Biochemist: The target is bacterial chloramphenicol 3-O phosphotransferase.

Its sequence is: MPPPLGQIILINGASSAGKTTLCRALRDALPDTLAGPFLHFSLDFFMFDADVLPRTPQGRIREWSRIRPQVFGGFYRCLPALLGAGNNLVVDLILENSAQWDQLRELLAPYDVTLVGLHCPVEELERREAARGDRRPGDARRDAQTVHTFVPYDLELDCRDPVLHNVERVVSGWTARAVSGGRGKETE

The starting minibinder is: SKVEEAREKLVKSLKLAIAAYKKIGDKEREAKVKEILENIDEDPEKYIKDLFEMGSSIKNNVPARLAILSAVRLKVYVEEKKEAAQ

In silico complex, binder last:
């Protein structure tokens, strides 16, 4: 029997909105499917935390403005490869513009996608950015200006709500999609 | 209140889980969820692990998803009760 196709839950939001924390909590709470457990896959981990990018001795990313679209596009192409192999995914990322969303939407068209927006007021983002100390100042403010302006979400969350409450909302929405998909109107 | 809202959501998903287990003929799990529903006011924290275990089947199906949703809602209910008692 070929493996069932994987499902994906996408968490889009500004830097410092808490996407990784939510994704890890979701990975741990979501039930297995016939495809297996949910795996956490992260744009920031792919790009920055796994030491992927070549850097100058001064720490600047070599050729960044030239290669950035290719690196982001590569990340997007990993997702259907993982899903097509039968892996379920909880993914955190940031969509910076509509062209990125258009590309991702097209790549994910064959798959079951739950698209979640994690909203966060700019003041809260900046407070968190400062507390972390591992991001350049201004990333969160720049992201907050555009990140939620072009994506049609299935579910929208607030970063100020407790993580457990946001997990409940995602699991509820995810469960409702499966229950109502040809089985009548059992909704939350 | 936040406690009452959390309880209402929990009860709804537990009842849906009971009906789903009944529909597939899983009498053992149907009975277990009924036991949980009867005891959520007295010792709710006791049953969180049971619900997660019921939902951790190697096959995803509607009852397993409802068990997991109920486990998460039970955690929310327990948390809200603790906060209301402070």
């Amino acid at each position: 029997m070929p493996p069932p196709l994987g499902q994906i839950i996408l968490i889009n939001g500004a830097s410092s909105a808490g996407k990784t924390t939510l994704c890890r909590a979701l990975r741990d709470a979501l039930p297995d499917t016939l495809a297996g457990p949910f795996l956490h896959f992260s744009l920031d981990f792919f790009m920055f935390d796994a030491d992927v990018l070549p850097r100058t001795p001064q720490g600047r990313i070599r050729e960044w403005s030239r290669i950035r679209p290719q690196v982001f596009g590569g990340f997007y192409r990993c997702l259907p490869a993982l899903l097509g192999a039968g892996n379920n995914l909880v993914v955190d990322l940031i969509l910076e513009n509509s062209a990125q969303w258009d590309q991702l939407r097209e790549l994910l068209a064959p798959y079951d996608v739950t698209l979640v927006g994690l909203h966060c007021p700019v003041e809260e983002l900046e407070r968190r950015e400062a507390a972390r100390g591992d991001r350049r100042p201004g990333d969160a403010r720049r992201d907050a200006q555009t990140v939620h302006t072009f994506v049609p979400y299935d579910l929208e969350l607030d970063c100020r709500d407790p993580v457990l409450h946001n997990v409940e909302r995602v699991v509820s929405g995810w469960t409702a999609r499966a229950v109502s998909g040809g089985r009548g109107k059992e909704t939350e | 209140s936040k406690v009452e809202e959390a309880r209402e959501k929990l009860v709804k998903s537990l009842k849906l889980a009971i009906a789903a287990y009944k529909k597939i003929g899983d009498k053992e799990r149907e009975a277990k969820v009924k036991e949980i529903l009867e005891n959520i006011d007295e010792d709710p924290e006791k049953y969180i692990k049971d619900l997660f275990e019921m939902g951790s089947s190697i096959k995803n199906n509607v009852p397993a998803r409802l068990a997991i949703l109920s486990a998460v809602r039970l955690k929310v209910y327990v948390e809200e009760k603790k906060e209301a008692a402070q």

Structural biologist: All the structures and binding effects we discuss are predictions, and none is a measurement.

Biochemist: What does the binder mutation L66K do?

Structural biologist: L66, in the binder's helix 4, rests against target T175. With lysine there, computed binding goes down sharply. K66 only grazes target T175 and V179, and its neighbors suffer too: binder R65 and L69 come away from T175, and R65 loses its hydrogen bond to the backbone of target W174. Leucine probably supports a snug patch that a flexible, charged side chain cannot maintain.

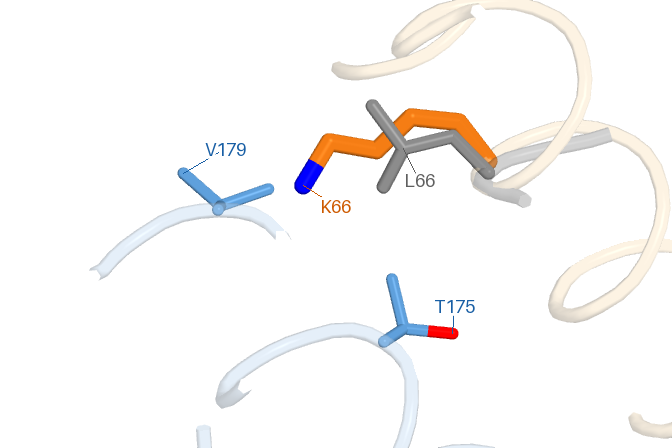
L66K beside target T175 and V179, with the old side chain gray, the new one orange and target residues blue. Here and below, any dashes link polar atoms that lie close in one sampled model; some don't hold up in repeat predictions, and the text doesn't count them.

Biochemist: How about L69I+E80L?

Structural biologist: Both are in helix 4. L69 lies against target V171, S172 and T175, while E80 touches target H165 and hydrogen-bonds to it. Computed binding goes down a long way, and the binder can no longer be placed reliably. Isoleucine's branching near the backbone may fit poorly, and leucine's side chain cannot hydrogen-bond, but I can't divide the blame.

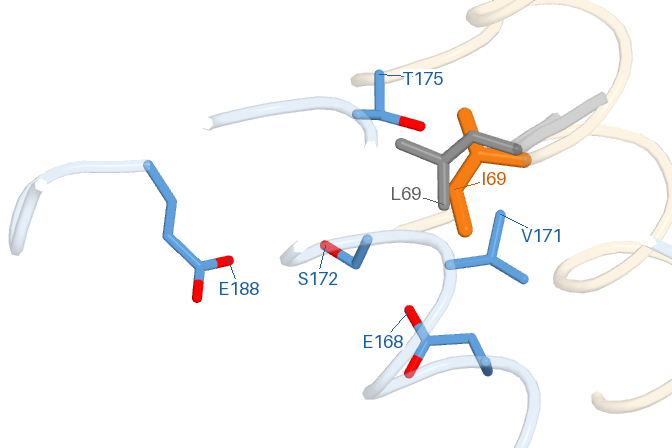
L69I with target E168, V171, S172 and T175.

Biochemist: What happens with R65K?

Structural biologist: R65, also in helix 4, lies along target W174, T175 and A178 and makes that backbone hydrogen bond. Computed binding is about unchanged, so the starting design remains the parent. Lysine keeps the packing on W174 and A178 without the bond, which suggests that the long hydrocarbon stem matters more than arginine's tip.

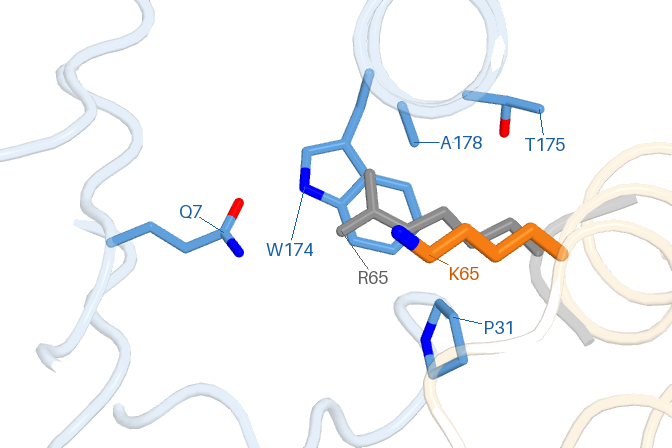
R65K with target W174, T175 and A178.

Biochemist: And next door, A64S?

Structural biologist: A64 is in helix 4 but makes no lasting contact with the target. Computed binding goes up, and this variant becomes the parent. Serine makes no lasting contact either, and binder K59 loses its packing against target L34, so the contacts don't explain the gain.

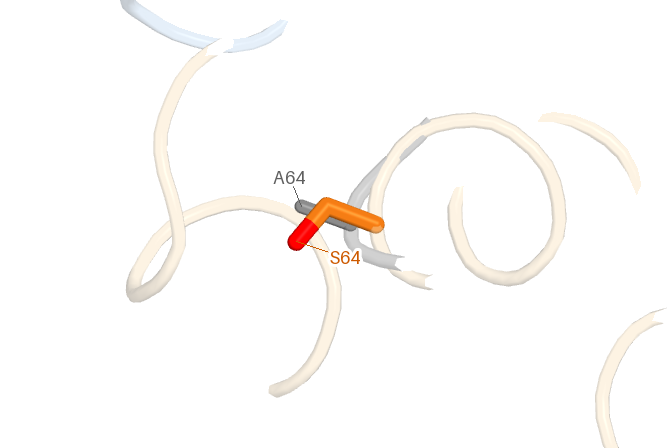
A64S, with no target residue near enough to be drawn.

Biochemist: On that parent, what does R65Y do?

Structural biologist: R65 still touches target W174, T175 and A178 and bonds to the W174 backbone. The swap leaves computed binding about level, and it isn't kept. Tyrosine lies against target P31, W174 and A178. Among other adjustments, binder K59 gains a salt bridge to target D32, while binder V72 leaves target V167. A ring can apparently stand in for arginine's stem.

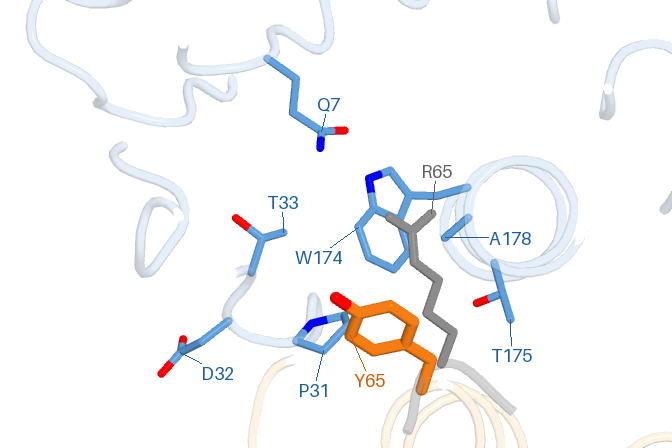
R65Y with target P31, W174, T175 and A178.

Biochemist: What about G55A?

Structural biologist: G55, in helix 3, just brushes target P31. There is no real change in computed binding, so the parent stays. Alanine skims target T33 and the binder shifts, bringing its F52, V62 and I68 against target P31, V179 and W174, respectively. Added contacts need not mean stronger predicted binding.

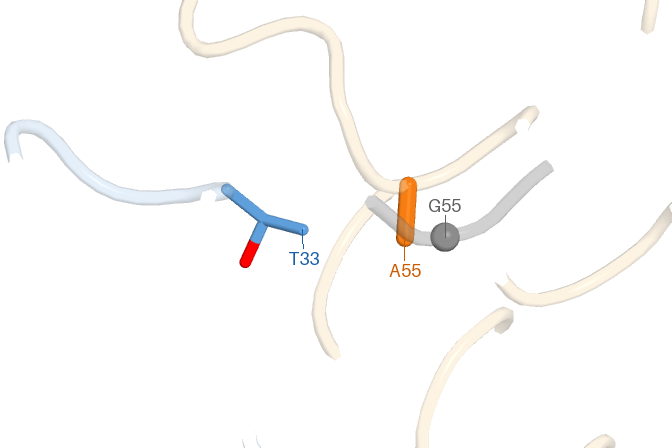
G55A beside target T33.

Biochemist: How does R73Q fare?

Structural biologist: R73, in helix 4, lies against target E168, forms a salt bridge with it and hydrogen-bonds to target S172. Glutamine sends computed binding down. It still touches E168 and hydrogen-bonds to it, but the charge pairing and the S172 bond are gone. A shorter, neutral side chain seems to do only part of arginine's job.

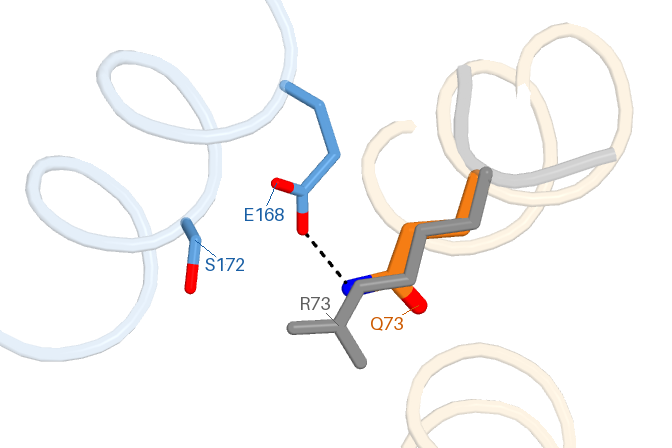
R73Q with target E168 and S172.

Biochemist: And K9R+L69V?

Structural biologist: In this parent K9, in helix 1, only just reaches target E168, while L69 covers target V171, S172 and T175. Computed binding goes down steeply. R9 forms salt bridges with target E168 and E186 but sits near the like charge of target R169. V69 keeps V171 and T175 but misses S172, and binder R65 loses its backbone hydrogen bond. Valine may be too short, though repulsion at R9 could also contribute.

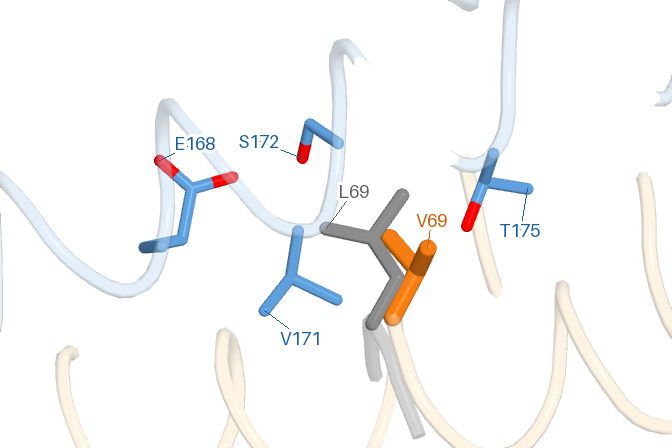
L69V with target E168, V171, S172 and T175.

Biochemist: What comes of K9A+E80K?

Structural biologist: K9 has that marginal contact with target E168, and E80 packs and hydrogen-bonds with target H165. Here computed binding goes down. Neither new residue holds on to the target, and binder V76 also loses H165. I suspect the loosening around that histidine, since K9 contributes little contact here, but the mutations aren't tested separately.

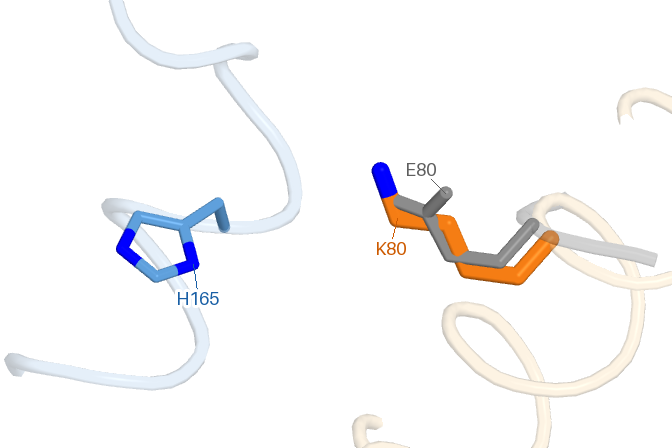
E80K with target H165.

Biochemist: What about R65I+E80T?

Structural biologist: R65 spans target W174, T175 and A178, and E80 holds target H165. The pair takes computed binding down. I65 touches W174 and T175 but loses A178 and the backbone bond, while T80 hardly reaches H165. Both replacements may simply be too short, and either could account for the drop.

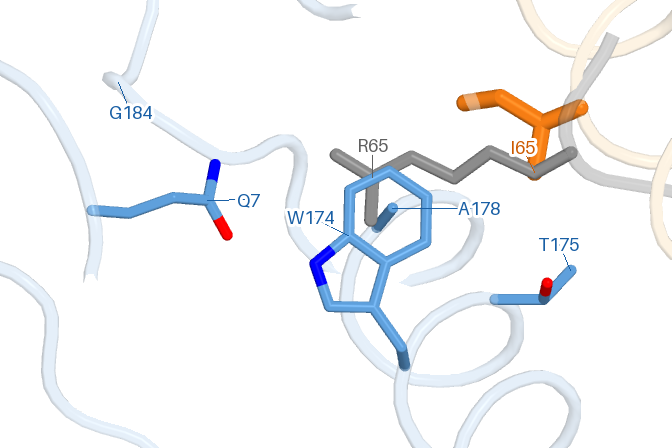
R65I with target W174, T175 and A178.

Biochemist: What does R73Y do?

Structural biologist: It replaces the arginine that pairs with target E168 and hydrogen-bonds to target S172. Computed binding goes far down. No dependable arrangement of the complex emerges, so I can't describe tyrosine's contacts. A rigid, uncharged ring is presumably a poor substitute for a flexible positive side chain beside that glutamate.

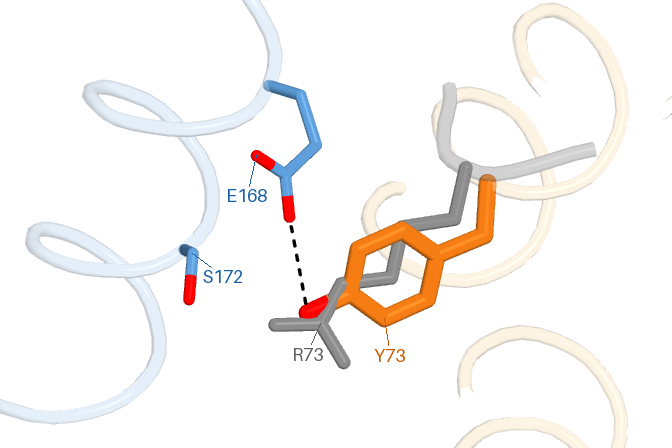
R73Y with target E168 and S172.

Biochemist: How about S56N+I68T?

Structural biologist: S56, in helix 3, grazes target P31, and I68, in helix 4, rests on the same proline. Computed binding goes up, so both mutations join A64S in the parent. N56 settles against P31 and hydrogen-bonds to the backbone of target D32. T68 keeps the proline contact, and binder V62 meets target V179. Asparagine's longer reach to this loop is a plausible reason, though neither mutation can be credited alone.

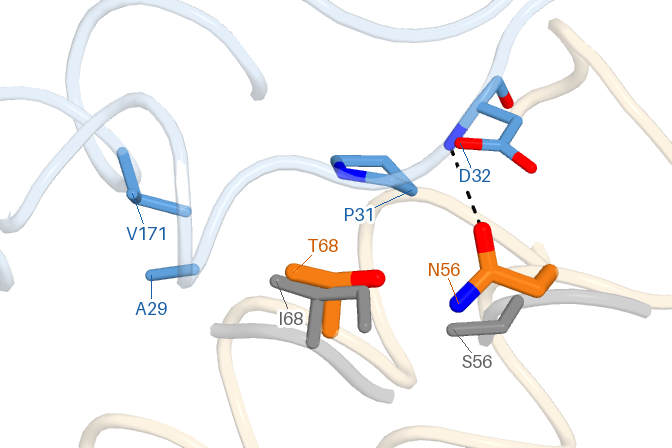
S56N+I68T with target A29, P31, D32 and V171.

Biochemist: From there, what happens with F52S+K75I?

Structural biologist: F52, in helix 3, now lies against target A29, and K75, in helix 4, against target L164. This variant brings computed binding down. I75 still touches L164, but S52 has no stable contact. Losing the aromatic ring's packing is the more visible explanation, although isoleucine could also suit its site less well.

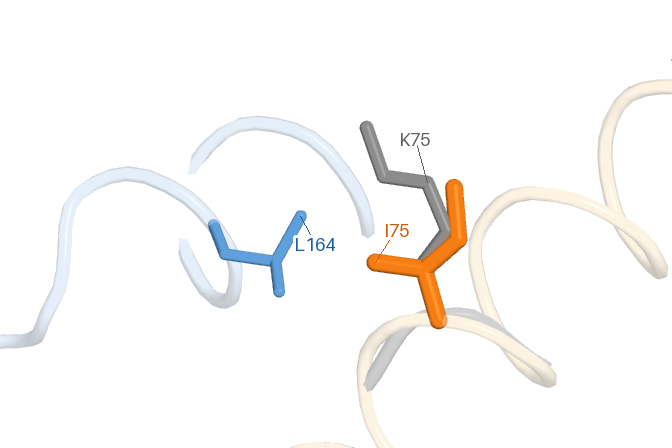
K75I beside target L164.

Biochemist: And R73H+E80N?

Structural biologist: In the parent, R73 engages target E168 and S172, and E80 engages target H165. Computed binding goes down heavily. H73 touches and hydrogen-bonds to E168 without the salt bridge or the S172 bond, and N80 lets go of the target. Binder N56, V62 and V72 also lose packing. Weakening both polar anchors may unsettle the wider interface.

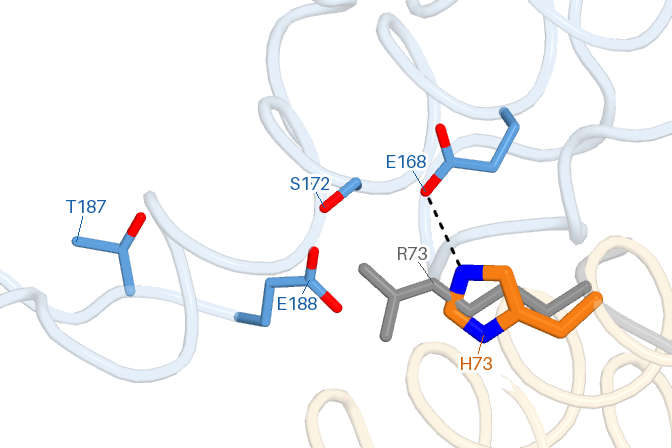
R73H with target E168 and S172.

Biochemist: What is the effect of R65N+L66V?

Structural biologist: R65 covers target W174, T175 and A178, with L66 alongside on T175. With these mutations, computed binding goes down. N65 retains only the packing on W174, V66 scarcely meets T175, and binder L69 loses T175 too. Binder N60 gains packing and a backbone hydrogen bond at target L34, but that apparently can't offset the thinner coverage from the shorter side chains.

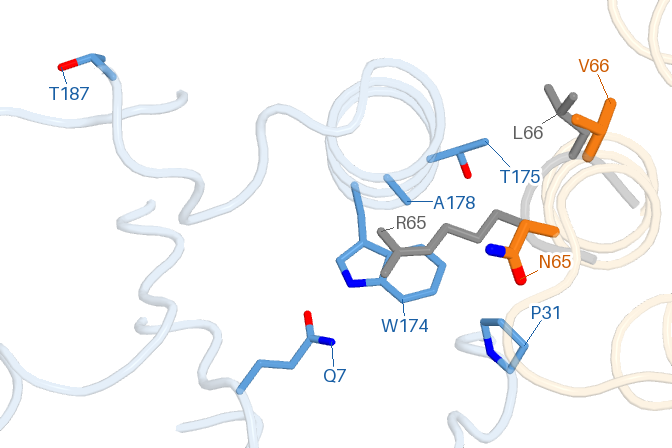
R65N+L66V with target W174, T175 and A178.

Biochemist: What about T68D?

Structural biologist: T68 sits against target P31. Computed binding goes down by a wide margin, and the binder's placement becomes too uncertain to read contacts from. Isoleucine and threonine both offer the proline some nonpolar surface, whereas aspartate would probably bury a charge with no partner.

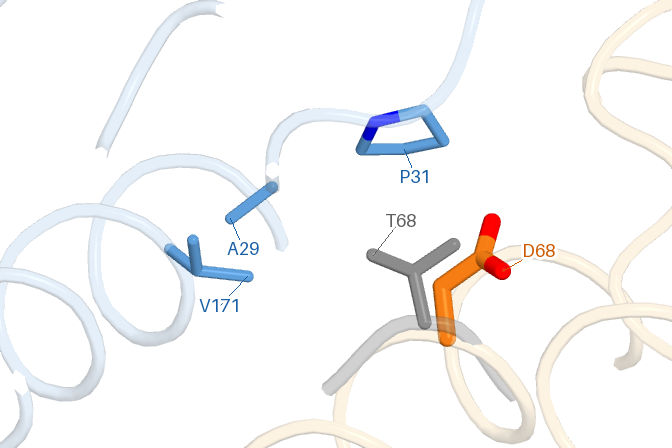
T68D with target A29, P31 and V171.

Biochemist: Which design comes out best overall?

Structural biologist: The one carrying A64S+S56N+I68T. Its computed binding is far above that of the starting design, and its interface is predicted with confidence.

Its sequence is: SKVEEAREKLVKSLKLAIAAYKKIGDKEREAKVKEILENIDEDPEKYIKDLFEMGNSIKNNVPSRLATLSAVRLKVYVEEKKEAAQ

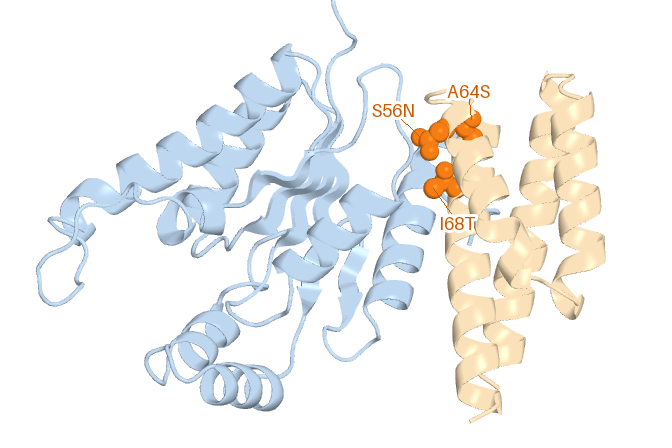
The final complex, with the target pale blue, the binder pale orange and the side chains changed by A64S+S56N+I68T as orange spheres.

Biochemist: So what does this target want from a binder?

Structural biologist: The predictions favor a helix laid along the target's helical surface from L164 to V179. Its nonpolar center is binder L66 and L69, around target V171 and T175, extended by binder V72, K75 and V76 toward target L164. Leucine looks preferable to isoleucine or valine at binder position 69, though both alternatives come with a second mutation.

For polar anchors, they favor binder R73, reaching target E168 and S172, and probably binder E80, facing target H165. Every variant that replaces either one loses computed binding, but only R73 is changed on its own. Binder position 65 is more tolerant: arginine, lysine and tyrosine all span target W174 and A178 and fare similarly.

Around the target's A29, P31 and D32, the favored binder has an aromatic residue at 52, asparagine at 56 to reach the backbone, and an uncharged residue such as threonine at 68. Serine is favored at binder position 64, for no reason the contacts reveal.

The predictions argue against lysine at binder position 66, aspartate at 68 and giving up the long positive side chain at 73. More tentatively, they discourage short side chains at 52, 65 and 80, which fall out of reach of some or all of their partners on the target.